# Shaping a nanobody against a carboxypeptidase regulatory-like domain

How does a binder cover greasy side chains when carboxylates lie among them? Burying a nonpolar surface pays, but stripping water from an acid is costly unless a polar partner takes its place. That is the problem posed by our target, a carboxypeptidase regulatory-like domain-containing protein from a Methylobacteriaceae bacterium, whose strands and loops offer both kinds of chemistry. Every structure and binding effect we discuss is computed, not measured.

Here is the target: MSNLNAGKIALAVAAAATMFASLNAPAKAQNLPLVGVWTESVHDAQGKPFAVIVDEFRADGMIHVRMMVTNGITDYVGRYEVASASTITVRFDDYGPKQNCVAVCLPIPPVVPMGVVQTMNVQFPNDYTMVINGEEFHRQM

And here is the starting nanobody: EVQLVESGGGLVQAGESLRLSCAASGSIAFAIKLGWYRQPPGKQREGVAAINFQGIASYAESVKGRFAISKANAKNTVYLQMNSLRPEDTAVYYCKVRFIRSQYWGQGTQVTVSS

Predicted structure:
């Protein structure tokens, strides 16, 4: 191989190796229709909503969960993996905001454990509904 | 996994009070909603009281003013104070703990209110 052809082949092999590594990435996430944005409203004892949970599952294995309440939004980010035909694993790695500063700064604790791998049951009764551990989410179109 | 065990049920006369407890086998600090439900004889399970992660309580109309929900995170316990009990409050009472990704039910405790 000439140096120019070797350099082009090496770049193509590196690009193909990068593309080959991307093609060899676990396809388990693609076996479930998780990718997209899903919503659930959580209701109080009178049936009034007090929180909206928005899940974003990205094709690259990232998960973003937003919890919206009156006068507050908290965001959680992490990774997910498909573990079987009906289970996923999720680990949340960061969240925000971590404090509320008015006169002084008070901490805002997370409502999910950080850095803990959790296994979740998932079902898809139809194209627009996902059930995670018995909680029903609807695809945001 | 979290297991929930209700206690404090029993037979009481109308007008009396009971306090139900729901002890969790794990932390409830991450719970976004904790609630009490009841199933009267021959009827569907219905919501009674709930407390959210911000400490805001809500109640079914039929129990508002008579029942009070509270929690003690340090004890991993949810409470239901039931005052001025009526025969129609007779039911199996269940606690439920909801986390952002999971939920757990207790096995229930019987409350019977005689006239």
């Amino acid at each position: 191989m000439s140096n120019l052809n070797a350099g082009k082949i090496a770049l193509a092999v590196a690009a193909a190796a990068t593309m080959f590594a991307s093609l060899n990435a676990p396809a388990k996430a693609q076996n479930l229709p998780l990718v997209g944005v899903w919503t659930e409203s959580v209701h109080d004892a009178q049936g009034k909503p007090f929180a909206v949970i928005v899940d974003e599952f990205r094709a690259d294995g990232m998960i973003h969960v937003r919890m919206m309440v009156t006068n507050g939004i908290t965001d959680y980010v992490g990774r997910y993996e498909v573990a079987s035909a009906s289970t996923i694993t999720v680990r949340f790695d960061d969240y925000g905001p971590k404090q509320n500063c008015v006169a002084v700064c008070l901490p805002i604790p997370p409502v999910v454990p950080m850095g803990v791998v959790q296994t979740m049951n998932v079902q898809f009764p139809n194209d627009y509904t996902m059930v995670i551990n018995g909680e029903e989410f609807h695809r945001q179109m | 996994e979290v297991q929930l065990v209700e206690s404090g049920g029993g037979l009481v006369q109308a007008g009396e009070s009971l306090r139900l407890s729901c002890a969790a086998s794990g932390s409830i600090a991450f719970a976004i909603k904790l609630g009490w439900y009841r199933q009267p004889p021959g009827k569907q399970r219905e919501g009674v009281a709930a407390i959210n992660f911000q400490g805001i309580a809500s109640y079914a109309e039929s129990v508002k003013g008579r029942f009070a929900i509270s929690k003690a995170n340090a004890k991993n316990t949810v409470y239901l104070q039931m005052n001025s009990l009526r025969p129609e409050d007779t039911a199996v009472y269940y606690c439920k703990v909801r986390f952002i990704r999971s939920q757990y039910w207790g096995q229930g405790t019987q409350v019977t209110v005689s006239s």

Numbering runs sequentially along each chain, with no antibody scheme. In the starting model, binder F30 in CDR1 rests on the target loop from P110 to P113, while K33 hydrogen-bonds to the backbone of target H43. CDR2 meets target D44, A45, Q46, F50, M67 and V69. In CDR3, R101 pairs with target D55, and R98 with target E40 and E135. Each step mutates the parent sequence, meaning the best design so far.

## R98H

R98H, in CDR3, likely leaves complex formation about where it was. Arginine forms salt bridges with target E40 and E135; histidine hydrogen-bonds to both and adds packing on target V42. Hydrogen bonds plus a little nonpolar contact may therefore stand in for the charge pairs. With no gain, we keep arginine.

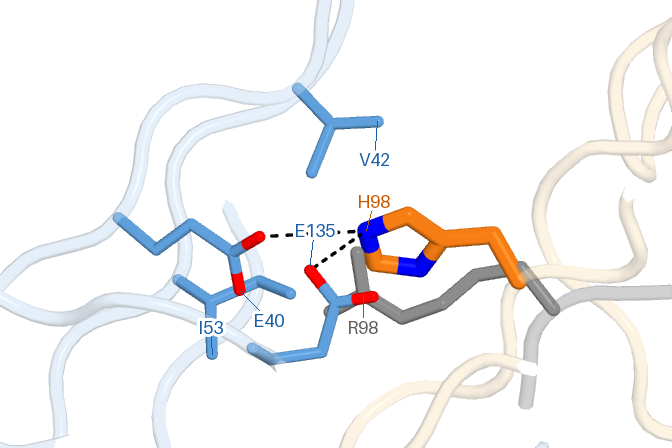
R98H beside target E40, V42, I53 and E135, with the old side chain gray, the new one orange and target residues blue. Only one of the repeated predictions is pictured each time, with dashes for its possible hydrogen bonds; a bond that most other predictions lack is treated as absent in the text.

## Q54Y

With Q54Y in place in CDR2, the target is predicted to be engaged far worse than by the parent sequence. Glutamine only grazes target V69, and with tyrosine no reliable binding arrangement emerges. The ring may be hard to accommodate, but so faint an original contact explains little. Glutamine stays.

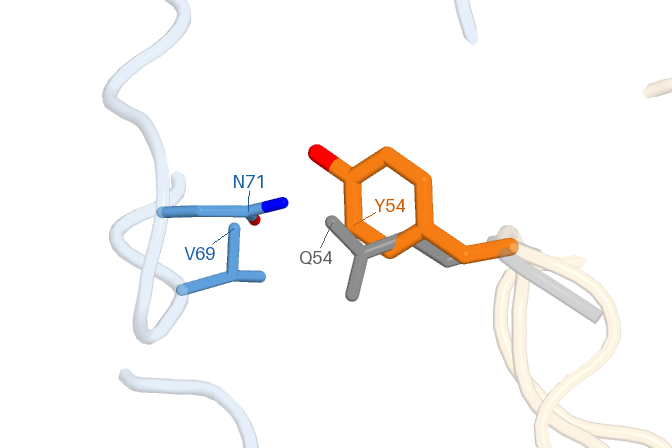
Q54Y with target V69 and N71.

## Q103H

Back in CDR3, we come to Q103H, and predicted binding goes up. Glutamine lies against target E135. Histidine keeps that contact, extends it to target G134 and hydrogen-bonds to E135. A compact ring that can donate to a carboxylate plausibly suits this acidic spot. This becomes the parent sequence.

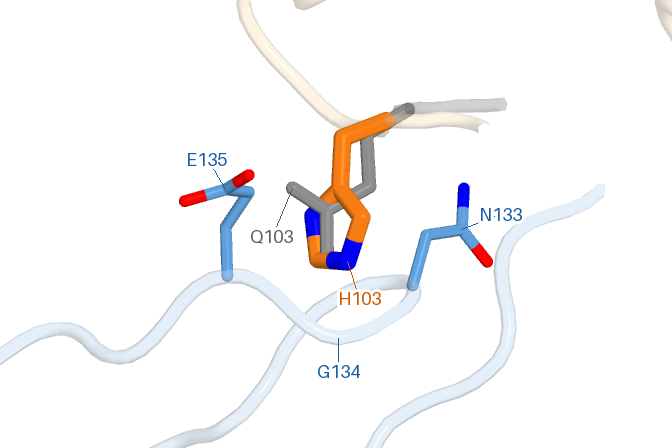
Q103H with target N133, G134 and E135.

## S58A

The affinity predicted with S58A, in CDR2, trails that of the parent sequence by a wide margin. Serine sits against target D44 and hydrogen-bonds to the backbone of target A45. Alanine lacks only the hydroxyl, yet the complex can no longer be placed with confidence. We infer that this small polar group helps locate CDR2, and we retain it.

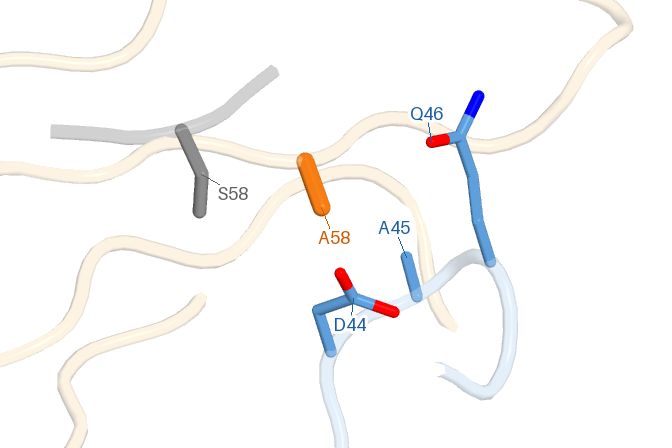
S58A with target D44, A45 and Q46.

## Q54Y and H103Y

For Q54Y in CDR2 together with H103Y in CDR3, the prediction is a steep decline from the parent sequence. Before, Q54 brushes target V69 and N71, and H103 hydrogen-bonds to target E135; afterward, there is no trustworthy model to inspect. Q54Y has already had this effect alone, so we cannot judge tyrosine at 103. Neither mutation is kept.

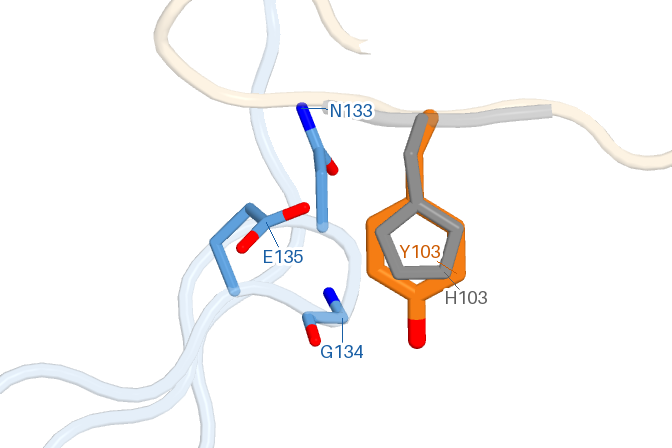
H103Y, with the variant overlaid on the earlier design's pose, near target N133, G134 and E135.

## N52G and S58G

It would seem that N52G and S58G, both in CDR2, leave predicted affinity much lower. Asparagine's packing on target F50 dwindles to a glancing touch, and position 58 loses its hold on target D44 and A45. Binder F53 also leaves target V69. Glycines remove contact surface and may loosen the loop, though we cannot divide the blame. The parent sequence stands.

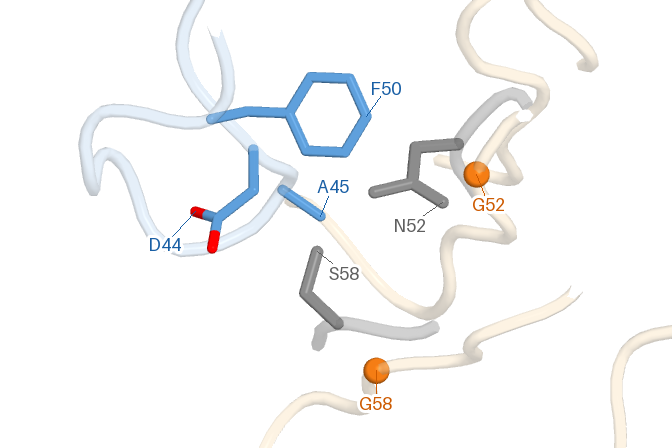
S58G and N52G with target D44, A45 and F50.

## S58D

S58D likely disfavors complex formation, and strongly. Aspartate preserves serine's packing on target D44 and its hydrogen bond to the A45 backbone, but brings a negative charge close to D44. Repulsion is the natural inference: keeping the hydrogen bond is apparently not enough. We stay with serine.

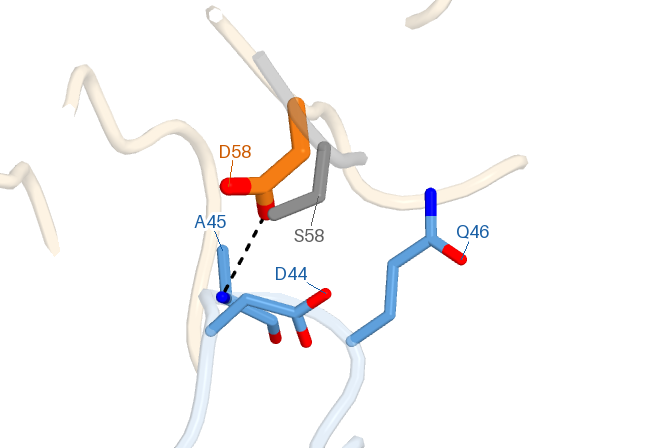
S58D with target D44, A45 and Q46.

## S58M

With S58M, the modelled nanobody engages the target far less well than the parent sequence does. Methionine still leans on target D44 and carries no charge, but the hydrogen bond to A45 is gone. Binder I32 and I100 pick up contact with target M67, evidently without compensating. This CDR2 position seems to need polarity without negative charge, and serine remains.

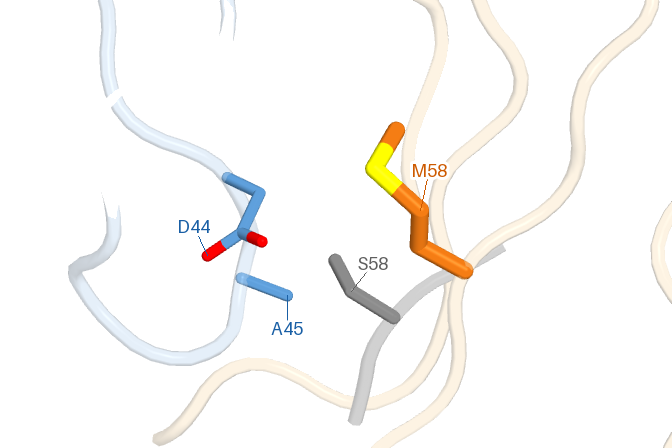
S58M with target D44 and A45.

## I32W and R101F

Now take I32W in CDR1 with R101F in CDR3: predicted binding goes sharply down. Isoleucine touches target V111, whereas tryptophan also spreads over V42, F50, A51, I53 and M67. Phenylalanine reaches target F92 and F137, but replaces arginine's salt bridge to D55 with a nonpolar face. Meanwhile, binder F53 loses target M67 and V69, and S58 loses its hydrogen bond.

An uncompensated acid or a disturbed CDR2 could outweigh the added packing. Neither mutation is tested alone, and both are dropped.

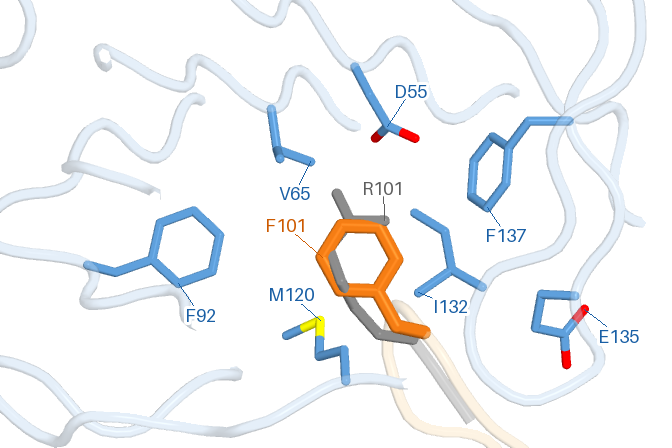
R101F with target D55, V65, F92, M120, I132, E135 and F137.

## H103M

The computed affinity with H103M falls far short of the parent sequence's. Methionine lies against target N133 and E135 but loses histidine's hydrogen bond to E135. A salt bridge from binder K96 to E135 appears, without rescuing the design. A long nonpolar side chain probably suits these polar surroundings poorly, so histidine stays.

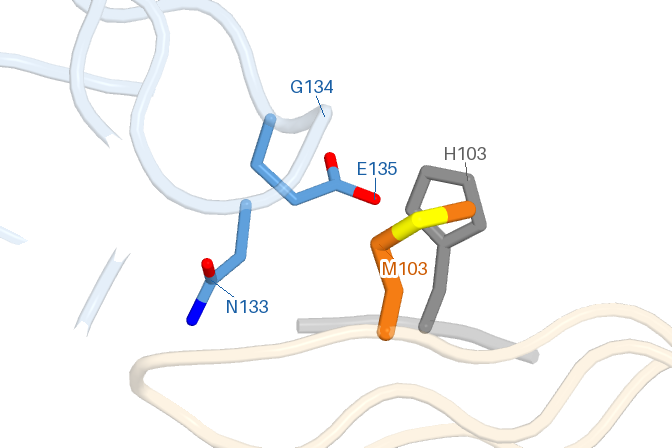
H103M with target N133, G134 and E135.

## I100W and S102G

For the CDR3 pair I100W and S102G, we have a predicted improvement over the parent sequence. Isoleucine contacts target I53 and V112. Tryptophan keeps V112, reaches V65, F92, P113 and M120, and hydrogen-bonds to Q118. Glycine gives up serine's packing on target N133, only skimming N133 and E135.

The indole plausibly fills a hydrophobic patch while satisfying its own NH, and glycine may help the loop adjust. Credit belongs to the pair, which we carry forward.

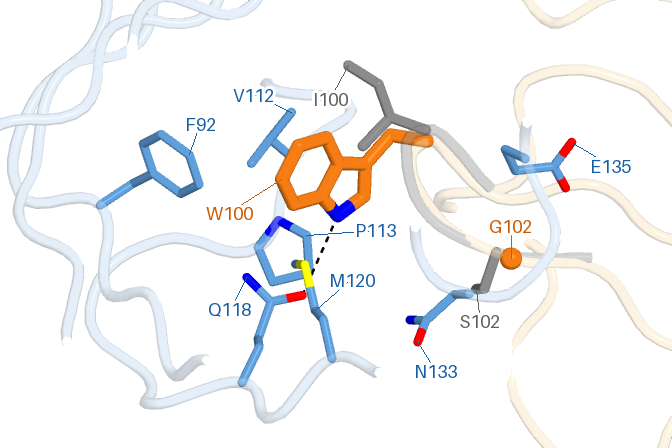
I100W and S102G with target F92, V112, P113, Q118, M120, N133 and E135.

## R98K

R98K appears to leave predicted affinity lower. Lysine maintains the salt bridges to target E40 and E135, but trades arginine's packing on E135 for contact with V42. Charge alone seems insufficient. Arginine and the earlier histidine both have flat groups that lie against E135, which may matter, although histidine was tested on a different parent sequence. Arginine is retained.

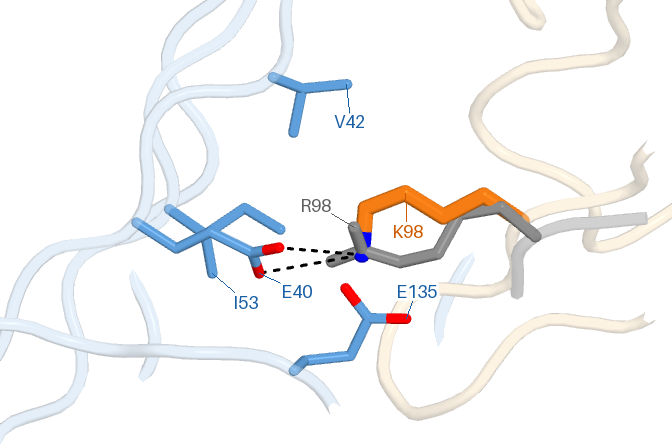
R98K with target E40, V42, I53 and E135.

## S58L and Y59N

S58L with Y59N, in CDR2, likely works heavily against complex formation. Leucine hardly reaches target D44 and loses serine's bond to A45. Tyrosine's already light contact with target A45 and Q46 disappears with asparagine. The earlier losses at 58 make leucine a suspect, but Y59N may contribute. We keep neither.

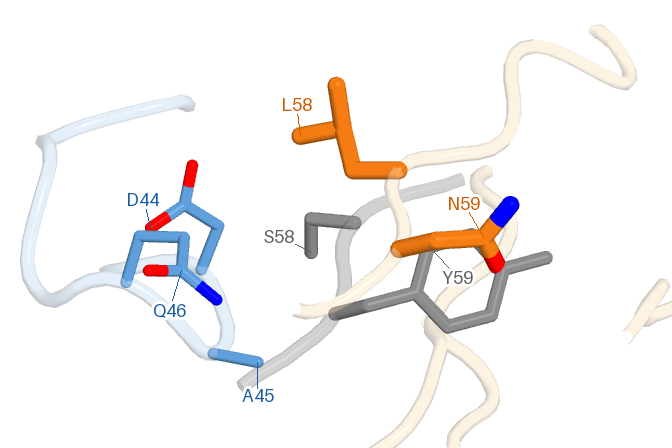
S58L and Y59N with target D44, A45 and Q46.

## S58Q and G102N

With S58Q in CDR2 and G102N in CDR3, the target is expected to be engaged much worse than by the parent sequence. Glutamine touches target A45 without serine's hydrogen bond, while asparagine forms a bond to target Q118 that glycine lacks. The whole nanobody shifts, and its K33 loses target H43 and F50. Glutamine may be too long to replace serine, though either mutation could drive the shift. Both are discarded.

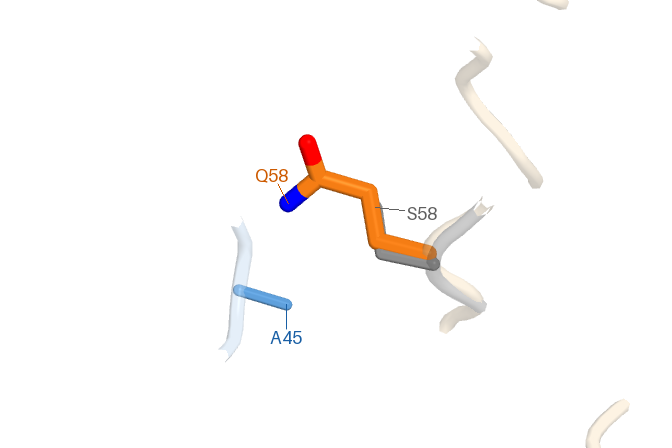
S58Q near target A45, with the old binder overlaid on the new pose.

## H103G

With H103G, in CDR3, computed binding goes up. Histidine's hydrogen bond to target E135 disappears, but the glycine backbone bonds to the backbone of target N133, and binder K96 pairs with E135. Binder I32 also moves from target V111 to F50 and M67.

The K96 bridge appeared with methionine too, so it cannot be the whole explanation. Glycine may let the main chain settle against the target while leaving no greasy side chain beside the acid. We carry it forward.

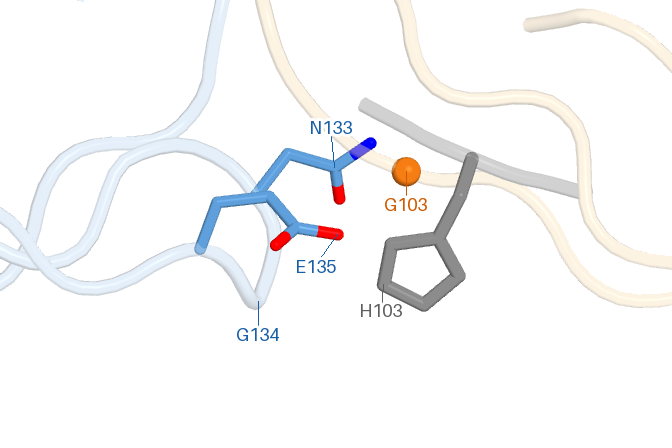
H103G with target N133, G134 and E135.

## What this target wants

The best design combines I100W, S102G and glycine at 103, reached by way of histidine. It is predicted to bind far better than the starting nanobody, with a confidently modelled interface.

Its sequence is: EVQLVESGGGLVQAGESLRLSCAASGSIAFAIKLGWYRQPPGKQREGVAAINFQGIASYAESVKGRFAISKANAKNTVYLQMNSLRPEDTAVYYCKVRFWRGGYWGQGTQVTVSS

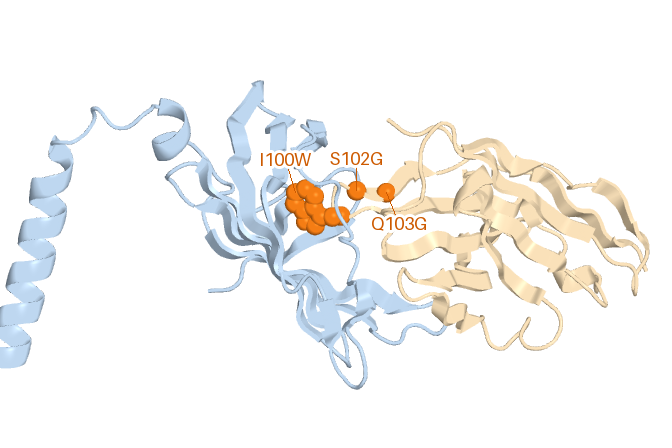
The whole final complex, with the target pale blue, the binder pale orange and side chains that differ from the start as orange spheres.

The predictions favor a large aromatic with a hydrogen-bond donor at binder position 100, introduced together with glycine at 102. In the final model, W100 lies among target I63, V65, V90, F92, V112 and M120 and bonds to D55, while R101 retains only its packing on M120. Beside them, the predictions favor glycine at 103 for backbone pairing with target N133, and arginine at 98 to meet target E40 and E135, with K96 also serving E135.

In CDR2, they favor serine at 58, small, neutral and able to bond to the target A45 backbone; every design that replaces it fares far worse. Binder F30 and F53 supply aromatic packing, and K33 bonds to the target H43 backbone, though these positions are never varied.

The predictions argue against an acid or a nonpolar side chain at 58, tyrosine at 54, lysine at 98, methionine at 103, and the pairing of W32 with F101. Overall, they favor covering the target's hydrophobic surface while leaving its acids and exposed backbone with polar partners.